Biochemist: The surface to cover belongs to a SEL1-like repeat protein from Bradyrhizobium. It is mostly helical, with a short loop, and it mixes greasy side chains with polar and charged ones. The binder is a nanobody. Both chains are numbered straight through from the first residue shown, so the nanobody's numbers need not match the usual antibody schemes.
Target sequence: MPAIRLFRPLAETGNAKAQHLVGVMYRKGQGVARNSARAFMWLSLAARRGDARAKAELQQVSQAMSPQEISQAGEMVQTCEASNYRACEY
Starting nanobody sequence: EVQLVESGGGLVQPGGSLRLSCAASDYISSFLLVGWYRQAPGKGREFVAAITSGGRTGYADSVKGRFTISRDNSKNTVYLQMNSLRAEDTAVYYCAAISSPGPRFEYWGQGTQVTVSS

Computed backbone of the complex, before any changes:
């Protein structure tokens, strides 16, 4: 809970390291309820901004997700990026 | 650049079958998801079926038991076998892929028309 409240605002500025950390928190349920779609979204954003560890973790997360979850998470990525990280997590 | 090309659409009677193909210009196994979406006139695009890089498949409730998605990595192609077709399956069917990281996150084909006439 405290850690994610610190890092989410940084992730929303486009900071790849923060995006990676927030993605991991959703994957593992650290301070938030586990949420694979949100983990996928934040890890995808970090990977596209060059975070190599996020790329590897994205593969792991996607293997545990259903196709419907991946499709939904992909829409979340597009919405988040199109809004310049202002409309994430919907 | 990744290109997806659909084929196999057409006109069919209710109860009939069609097999759609989606050929990719890049390794199909490198995508996180490859799937099929459809859009009927005046409606939004809806999920139909998809397969993950690990081989897990998923289907919309409206097509479960009638449609089967499969992948042939050696041919870089994803297939949608559509059986027991109904008038409500009439739509343009799009192949789509999710890749990350890449120059784009999503890739879409041009679509292939499926028409089920009663």
């Amino acid at each position: 809970m405290p850690a994610i409240r610190l890092f989410r605002p940084l992730a929303e500025t486009g900071n790849a390291k923060a995006q990676h950390l927030v993605g991991v928190m959703y994957r593992k349920g650290q301070g938030v309820a586990r949420n694979s779609a949100r983990a996928f979204m934040w890890l995808s954003l970090a990977a596209r901004r060059g975070d190599a560890r996020a790329k590897a973790e994205l593969q792991q997360v996607s293997q545990a997700m259903s196709p419907q979850e991946i499709s939904q998470a992909g829409e979340m990525v597009q919405t988040c990026e199109a809004s310049n990280y202002r409309a994430c997590e919907y | 650049e990744v290109q997806l090309v659909e084929s196999g659409g057409g006109l069919v009677q209710p109860g009939g079958s069609l097999r759609l193909s989606c050929a990719a210009s890049d390794y199909i196994s490198s995508f996180l998801l490859v799937g099929w979406y459809r859009q009927a006139p005046g409606k939004g695009r809806e999920f139909v079926a998809a397969i993950t890089s690990g081989g897990r498949t998923g289907y919309a409730d409206s097509v479960k038991g009638r449609f089967t998605i499969s992948r042939d990595n050696s041919k870089n192609t994803v297939y949608l076998q559509m059986n027991s077709l109904r008038a409500e399956d009439t739509a343009v069917y799009y192949c789509a892929a999710i890749s990350s990281p890449g120059p784009r996150f999503e890739y879409w084909g041009q679509g292939t028309q499926v028409t089920v006439s009663s």
How does the starting design sit on that surface?

Structural biologist: First, a caution: the complexes are computer models, and every judgment about binding comes from scoring those models, not from an experiment. In the starting model, the binder's Leu32 in CDR1 rests against the target's Phe40 and Leu58, while Leu33 meets Pro67, Ile70 and Ser71. In CDR2, Thr52 touches Pro67 and Ile70, and Arg56 hydrogen-bonds to the backbone of Ala64 and Met65 in the loop. In CDR3, Pro101 lies against Ala47 and Lys55, Phe105 is surrounded by Phe40, Arg48, Gly74 and Val77, and Glu106 hydrogen-bonds to Gln78. This is the first working design.

Biochemist: Start with CDR2. True or false: the p.Ala50Met variant is predicted to bind the target less tightly than the working design does.

Structural biologist: True, it is predicted to bind less tightly, so Ala50 stays. Ala50 makes only slight contact with the target's Pro67. With Met50 the model no longer places the binder dependably, so no new contacts can be read. The likely problem is size: methionine is much bulkier than alanine.

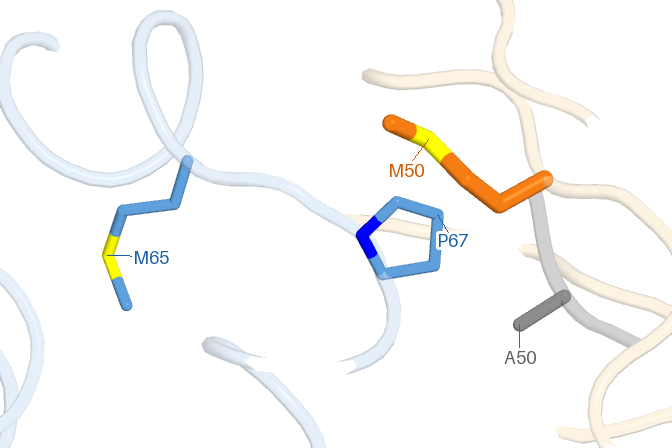
Close-up of p.Ala50Met, with the old side chain in gray, the new one in orange and the target's Met65 and Pro67 in blue. Throughout, dashed lines are the polar contacts of just the one model drawn; the discussion ignores those that don't recur across predictions.

Biochemist: The next step makes three replacements: p.Leu33Gln, p.Ser53Thr and p.Pro103Thr. True or false: with them, the binder is no longer expected to bind as well as the working design.

Structural biologist: False; it is expected to bind about as well, and the working design is kept. Gln33 still touches Pro67 and Ile70, and it adds hydrogen bonds to Ser71 and to the backbone of Pro67. Residue 53 has no steady contact before or after, and Pro103 gives up only a faint touch on Arg48. Perhaps the polar bonds of Gln33 make up for the lost greasy contact, though three changes at once leave that open.

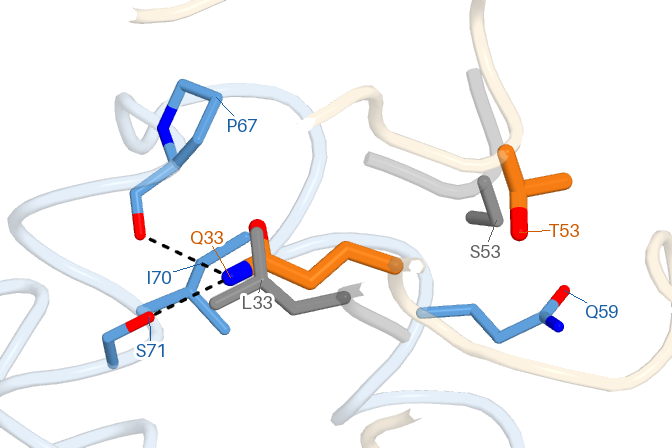
Close-up of p.Leu33Gln and p.Ser53Thr, with the target's Gln59, Pro67, Ile70 and Ser71.

Biochemist: Now p.Arg56Asn, p.Gly58Ser and p.Pro101Glu together. Is predicted binding to the target tightened or loosened?

Structural biologist: Loosened, by the model's reckoning, and none of the three is carried forward. Arg56 had hydrogen bonds to the backbone of Ala64 and Met65 and contact with Met65 and Pro67. Gly58 only brushed Pro67 and Gln68, and Pro101 lay against Ala47 and Lys55. The new complex has no reliable placement. Asparagine is shorter than arginine and may not reach the loop, but the step can't say which replacement does the harm.

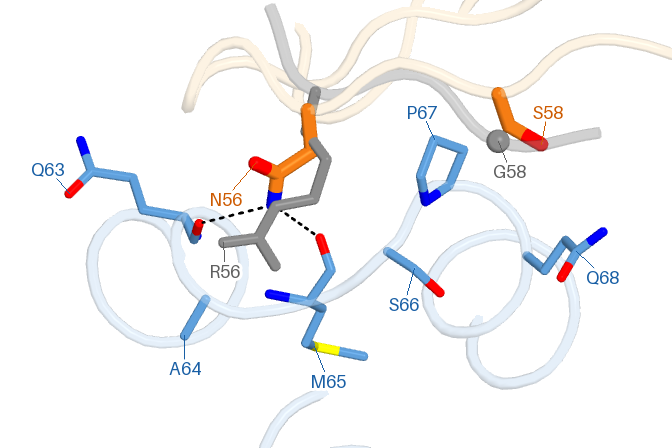
Close-up of p.Arg56Asn and p.Gly58Ser, with the target's Gln63, Ala64, Met65, Ser66, Pro67 and Gln68.

Biochemist: How would you describe the predicted impact of p.Arg56Val, p.Tyr59Val and p.Phe105Tyr on binding?

Structural biologist: Negative, most likely, so the working design is unchanged. Arg56 was bonded to the loop, Tyr59 made a hydrogen bond to Gln68 through its own backbone, and Phe105 sat among Phe40, Arg48, Gly74 and Val77. The model gives no trustworthy view of the replacements. One certain loss is that valine's side chain cannot hydrogen-bond as arginine's does, which may matter at 56. The blame can't be divided among the three.

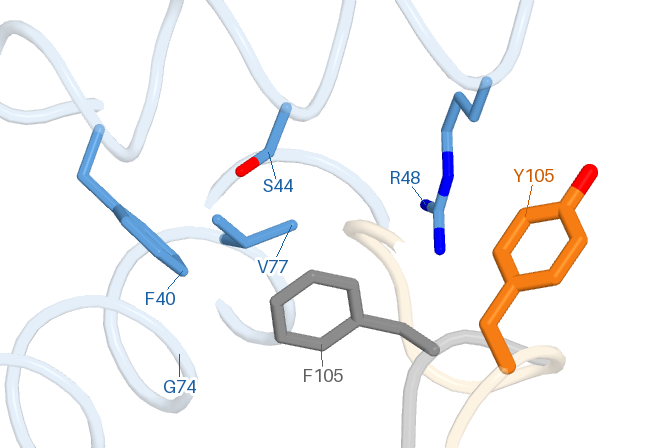
Close-up of p.Phe105Tyr, with the target's Phe40, Ser44, Arg48, Gly74 and Val77.

Biochemist: Back to CDR1, with two CDR2 changes alongside: p.Leu33Ser, p.Ser53Glu and p.Gly58Ser. True or false: this variant is predicted to bind less tightly than the working design.

Structural biologist: True, less tightly in the prediction, and the replacements are dropped. Leu33 had contacts with Pro67, Ile70 and Ser71; Ser53 had none that held, and Gly58 only grazed Pro67 and Gln68. The binder's new position is too uncertain to interpret. Serine is smaller and more polar than leucine, so lost greasy contact at 33 is a reasonable suspicion, but not an isolated cause.

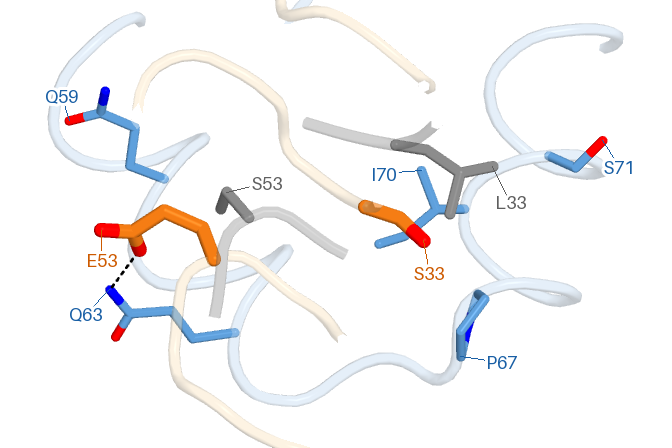
Close-up of p.Leu33Ser and p.Ser53Glu, with the target's Gln59, Gln63, Pro67, Ile70 and Ser71.

Biochemist: Next come p.Arg56Tyr, p.Ser100Tyr and p.Glu106Gln. True or false: the binder is no longer predicted to bind as well as the working design.

Structural biologist: True, the prediction is for weaker binding, and the working design stands. Arg56 held the loop backbone, Ser100 had no steady contact, and Glu106 had its hydrogen bond to Gln78. With the replacements in, the modelled pose can't be relied on. Tyrosine lacks arginine's positive charge and may not serve the loop as well, yet either CDR3 change could equally be responsible.

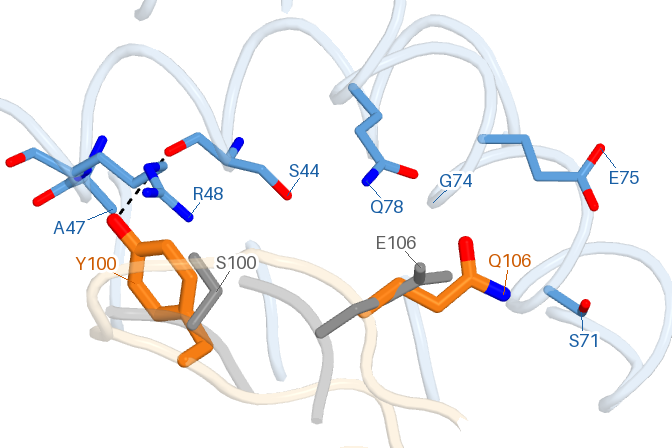
Close-up of p.Ser100Tyr and p.Glu106Gln, with the target's Ser44, Ala47, Arg48, Ser71, Gly74, Glu75 and Gln78.

Biochemist: A single replacement now: p.Leu32Gly in CDR1. Is binding expected to be tightened or loosened?

Structural biologist: Loosened, according to the prediction, so Leu32 remains. Its side chain rests on the target's Phe40 and Leu58, both greasy. Glycine has no side chain to offer them, which probably explains the loss. The model of the variant is too unsure to show what takes its place. Because nothing else changes, this result does belong to position 32.

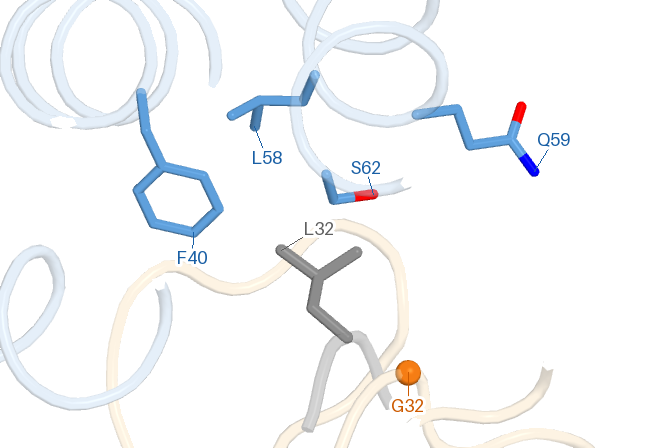
Close-up of p.Leu32Gly, with the target's Phe40, Leu58, Gln59 and Ser62.

Biochemist: Then p.Thr57Glu, p.Pro101Ala and p.Phe105Tyr together. How would you describe the predicted impact on binding?

Structural biologist: Negligible, most likely, and the working design is retained. Residue 57 merely grazes Pro67, as threonine or as glutamate. Ala101 keeps a faint touch on Lys55 and loses Ala47. Tyr105 keeps all of the phenylalanine's neighbours and adds Ser44. Tyrosine is still aromatic, which may be why it fits here, though small effects from the three could also be cancelling out.

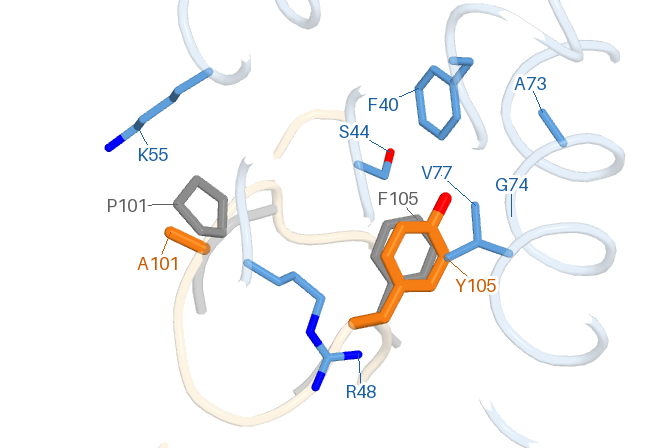
Close-up of p.Phe105Tyr and p.Pro101Ala, with the target's Phe40, Ser44, Arg48, Lys55, Ala73, Gly74 and Val77.

Biochemist: Position 50 again, this time p.Ala50Gly. True or false: this variant is predicted to bind less tightly than the working design does.

Structural biologist: False; it is predicted to bind much more tightly, and Gly50 joins the working design. Residue 50 itself still only skims Pro67. What changes is its neighbour: the binder's framework residue Phe47, already against Gln68, now meets Pro67 too. The smaller residue may leave room for that contact, which would agree with the poor result for bulky methionine.

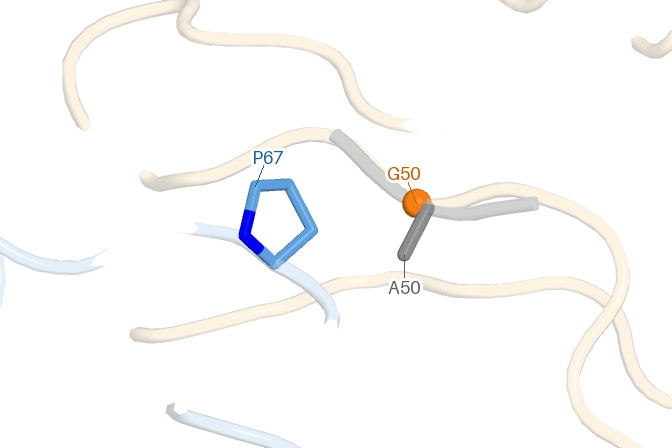
Close-up of p.Ala50Gly, with the target's Pro67.

Biochemist: From that design, take p.Leu32Ser with p.Gly50Ala, which puts the original alanine back. True or false: the binder is no longer expected to bind as well.

Structural biologist: True, and the predicted loss is large. Leu32 and Gly50 both stay. Leu32 was touching Phe40 and Leu58, and a small polar serine is a poor match for those greasy residues. Restoring Ala50 also undoes a replacement that had helped by itself, so the two probably share the damage. The model offers no dependable contacts for the pair.

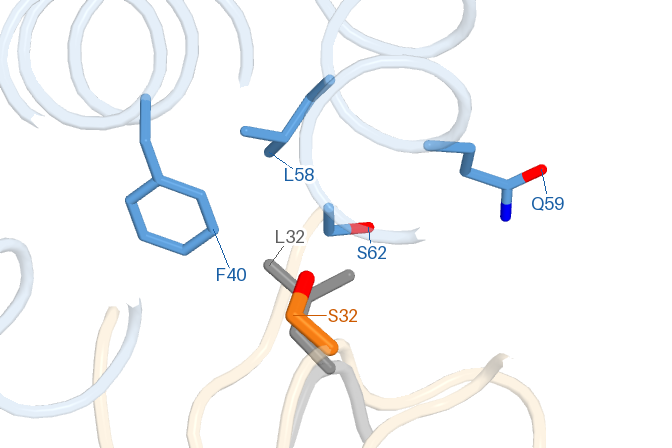
Close-up of p.Leu32Ser, with the target's Phe40, Leu58, Gln59 and Ser62.

Biochemist: Now p.Gly54Ala in CDR2 and p.Glu106Arg in CDR3. Is predicted binding tightened or loosened?

Structural biologist: Tightened, by the look of the model, and both replacements are carried forward. Glu106 had been bonded to Gln78. Arg106 instead hydrogen-bonds to the backbone of Ser71 and forms a salt bridge with the target's Glu75. Opposite charges attract, so the arginine is the likelier contributor. Ala54 has no steady contact, as with the glycine before it, but the step doesn't test either change alone.

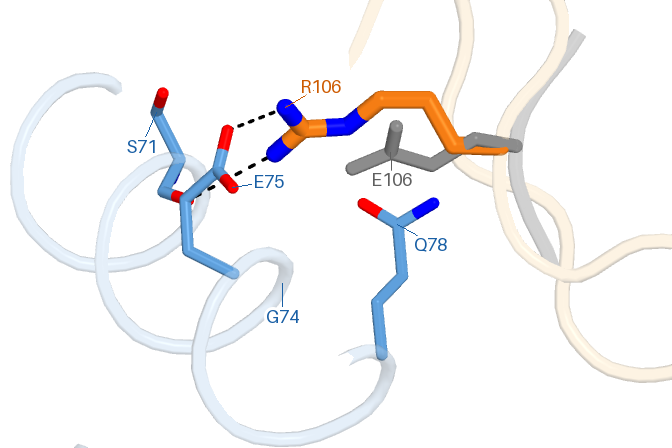
Close-up of p.Glu106Arg, with the target's Ser71, Gly74, Glu75 and Gln78.

Biochemist: Two replacements seen earlier return in new company: p.Thr52Asn, p.Gly58Ser and p.Pro101Glu. How would you describe the predicted impact?

Structural biologist: Positive, most likely, and all three enter the working design. Thr52 had touched Pro67 and Ile70; Asn52 hydrogen-bonds to the backbone of Ser62, Gln63 and Met65. Ser58 lies against Pro67 and bonds to the backbone of Gln68. Glu101 keeps its contact with Lys55 and adds a salt bridge, as opposite charges can. Nearby, Ser53 and Ala54 now reach Gln63, and Phe105 reaches Gln78. The credit is shared. Ser58 and Glu101 were in a losing combination before, when Arg56 was also replaced, so their surroundings seem to matter.

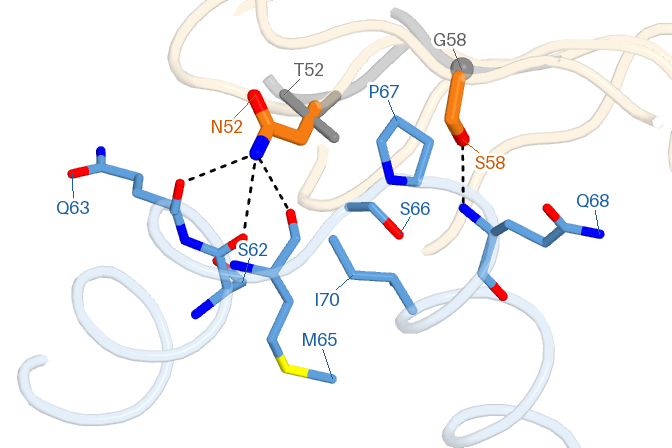
Close-up of p.Thr52Asn and p.Gly58Ser, with the target's Ser62, Gln63, Met65, Ser66, Pro67, Gln68 and Ile70.

Biochemist: Take p.Phe105Tyr alone this time. True or false: it is predicted to bind less tightly than the working design.

Structural biologist: True, weaker binding is predicted, and Phe105 is kept. Tyr105 gains a hydrogen bond to the backbone of Ser44, but it loses Phe40, Gly74 and Gln78, keeping Arg48 and Val77. The added polar group probably doesn't repay that lost contact. The same replacement was tolerated earlier in a different background, so the verdict applies to this design.

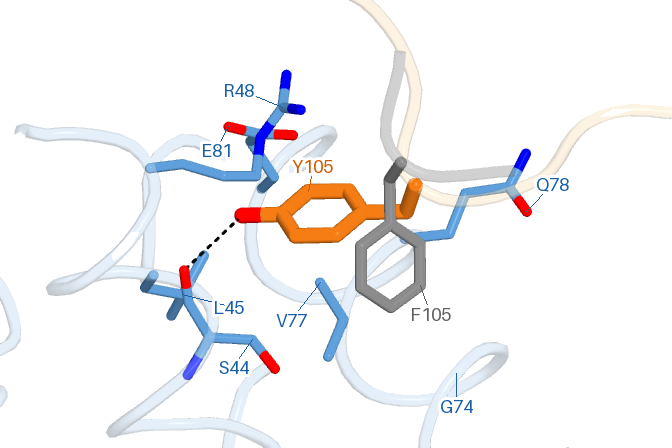
Close-up of p.Phe105Tyr in the later working design, with the target's Ser44, Leu45, Arg48, Gly74, Val77, Gln78 and Glu81.

Biochemist: Three CDR3 changes: p.Ser100Tyr, p.Phe105Leu and p.Arg106Gln. True or false: the binder is no longer predicted to bind as well as the working design.

Structural biologist: True, it is predicted to do less well, and nothing is carried forward. Tyr100 actually gains a good deal, touching Ala47, Lys55, Leu58 and Gln59 and hydrogen-bonding to Gln59. Against that, Leu105 loses Phe40 and Gln78, Gln106 trades the Ser71 backbone for Gln78, and Glu101 loses some contact with Lys55. Leucine is smaller than phenylalanine and not aromatic, which may be part of the cost.

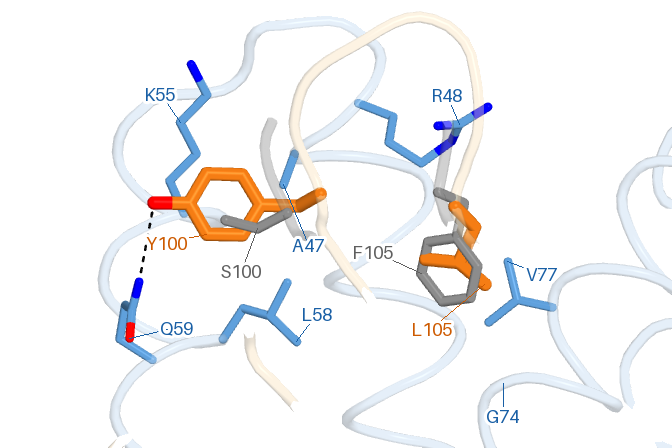
Close-up of p.Phe105Leu and p.Ser100Tyr, with the target's Ala47, Arg48, Lys55, Leu58, Gln59, Gly74 and Val77.

Biochemist: Now p.Leu33Trp, p.Ile98Val and p.Phe105Trp. Is binding expected to be tightened or loosened?

Structural biologist: Loosened, and by a wide margin in the prediction, so the working design is unaltered. Leu33 sat against Pro67, Ile70 and Ser71, Ile98 lightly touched Phe40, Ile70, Ser71 and Gly74, and Phe105 had its full set of neighbours. No believable arrangement emerges for the variant. Two tryptophans add considerable bulk, which this interface may not have room for, but the three effects can't be separated.

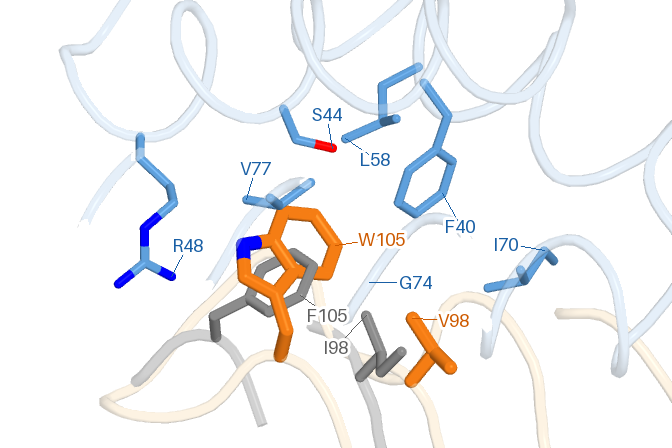
Close-up of p.Phe105Trp and p.Ile98Val, with the target's Phe40, Ser44, Arg48, Leu58, Ile70, Gly74 and Val77.

Biochemist: And p.Leu33Asn, p.Ile51Arg and p.Ile98Tyr? How would you describe the predicted impact on binding?

Structural biologist: Strongly negative, most likely, and all three are left out. Asn33 hydrogen-bonds to the backbone of Pro67 but loses Ser71. Arg51 grazes Pro67 just as Ile51 did. Tyr98 bonds to Ser71 but gives up its light touches on Phe40, Ile70 and Gly74. Phe47 also loses Ser71, Ser53 its bond to Gln63, and Phe105 its contact with Gln78. Swapping greasy side chains for polar ones may be costly here, though these contacts don't fully account for so large a drop.

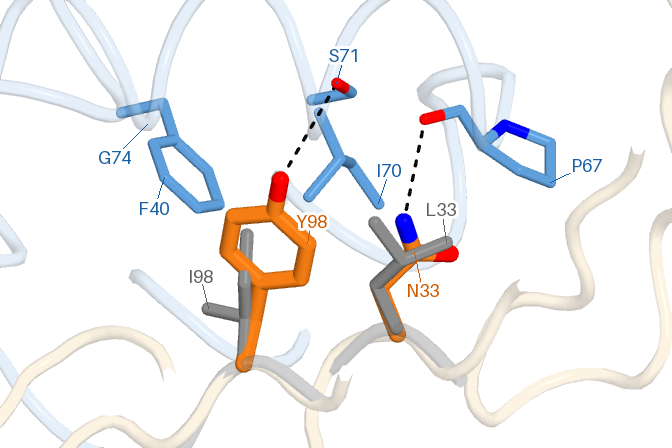
Close-up of p.Leu33Asn and p.Ile98Tyr, with the target's Phe40, Pro67, Ile70, Ser71 and Gly74.

Biochemist: In CDR2, p.Ala54Met with p.Ser58Thr. True or false: this variant is predicted to bind less tightly than the working design does.

Structural biologist: True, much less tightly in the prediction, and Ala54 and Ser58 remain. Met54 still touches Gln63, and Thr58 still touches Pro67 and Gln68 but without serine's hydrogen bond to the Gln68 backbone. The wider losses are at Asn52, which gives up its bonds to Ser62 and Gln63, and at Ser53, which lets go of Gln63. Added bulk may be disturbing the neighbours, but which replacement does so isn't known.

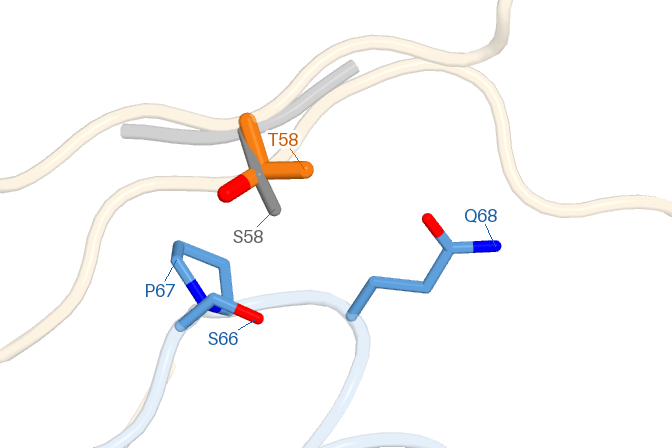
Close-up of p.Ser58Thr, with the target's Ser66, Pro67 and Gln68.

Biochemist: Next, p.Asn52Thr alone, which restores the starting residue. True or false: the binder is no longer expected to bind as well as the working design.

Structural biologist: True, a poorer fit is predicted, so Asn52 stays. Thr52 touches Pro67 but has none of asparagine's hydrogen bonds to the backbone of Ser62, Gln63 and Met65. Ser53 and Ala54 also lose Gln63, and Arg56 loses contact with Met65. Threonine lacks asparagine's amide group, and that is the probable reason. Here the effect is isolated: in this design, Asn52 is worth having.

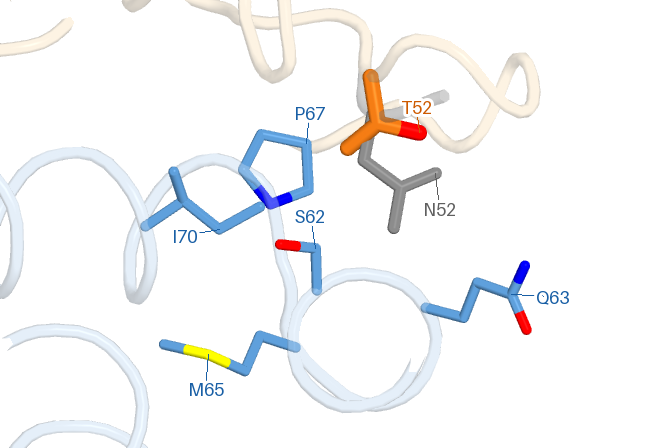
Close-up of p.Asn52Thr, with the target's Ser62, Gln63, Met65, Pro67 and Ile70.

Biochemist: Then p.Ala54Gly and p.Phe105Gln. Is predicted binding tightened or loosened?

Structural biologist: Loosened, as the model has it, and neither is adopted. Gln105 holds on to Val77 but loses Phe40, Arg48, Gly74 and Gln78. Gly54 only skims Gln63, and Ser53 loses its hydrogen bond there. Glutamine is polar and not aromatic, so it probably suits the greasy neighbours poorly. The change at 54 may add to the harm.

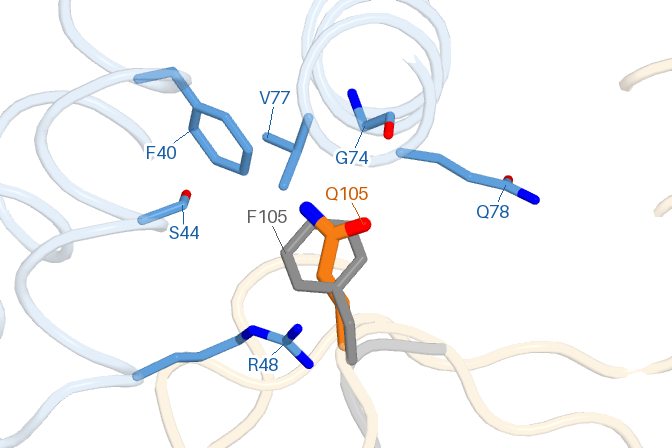
Close-up of p.Phe105Gln, with the target's Phe40, Ser44, Arg48, Gly74, Val77 and Gln78.

Biochemist: Which design comes out best overall?

Structural biologist: The one carrying Gly50, Asn52, Ala54, Ser58, Glu101 and Arg106. It is predicted to bind far better than the starting design, and its modelled interface is a confident one.
Final nanobody sequence: EVQLVESGGGLVQPGGSLRLSCAASDYISSFLLVGWYRQAPGKGREFVAGINSAGRTSYADSVKGRFTISRDNSKNTVYLQMNSLRAEDTAVYYCAAISSEGPRFRYWGQGTQVTVSS

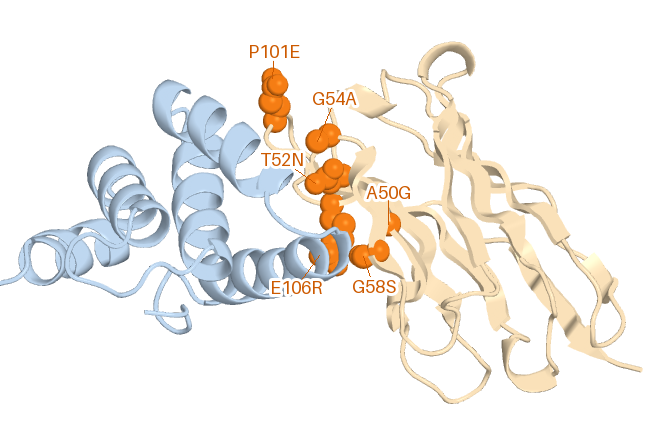
The whole final complex, with the target in pale blue, the binder in pale orange and the side chains that differ from the start as orange spheres.

Biochemist: So what does this target want from a binder?

Structural biologist: The predictions favor greasy side chains where the target is greasy. Leu32 suits Phe40 and Leu58, and neither glycine nor serine replaces it well. Phe105 suits the pocket of contacts around Phe40, Arg48, Gly74, Val77 and Gln78; in the later design tyrosine alone is worse, and leucine and glutamine appear only in losing combinations. Leu33 also looks worth keeping, though glutamine was tolerated once among other changes.

Biochemist: And around the loop?

Structural biologist: There they favor small residues and side chains that hydrogen-bond to the target's backbone. Glycine is best at 50, and methionine is to be avoided. Asn52 serves Ser62, Gln63 and Met65. Arg56 bonds to Ala64, and every step that replaces it scores worse, always with other changes present. Ser58 bonds to Gln68, but its value seems to depend on its surroundings. Ala54 looks suitable, with less certainty, since it was never tested alone.

Biochemist: What about charge?

Structural biologist: An acidic residue at 101 can pair with Lys55, and a basic one at 106 can reach the Ser71 backbone, with Glu75 close enough to pair in at least one model. Both came in with other replacements, so their separate worth is unproven. What the predictions favor avoiding is extra bulk at 50, lost greasy contact at 32 and 105, and the assumption that a replacement will behave the same way in every background.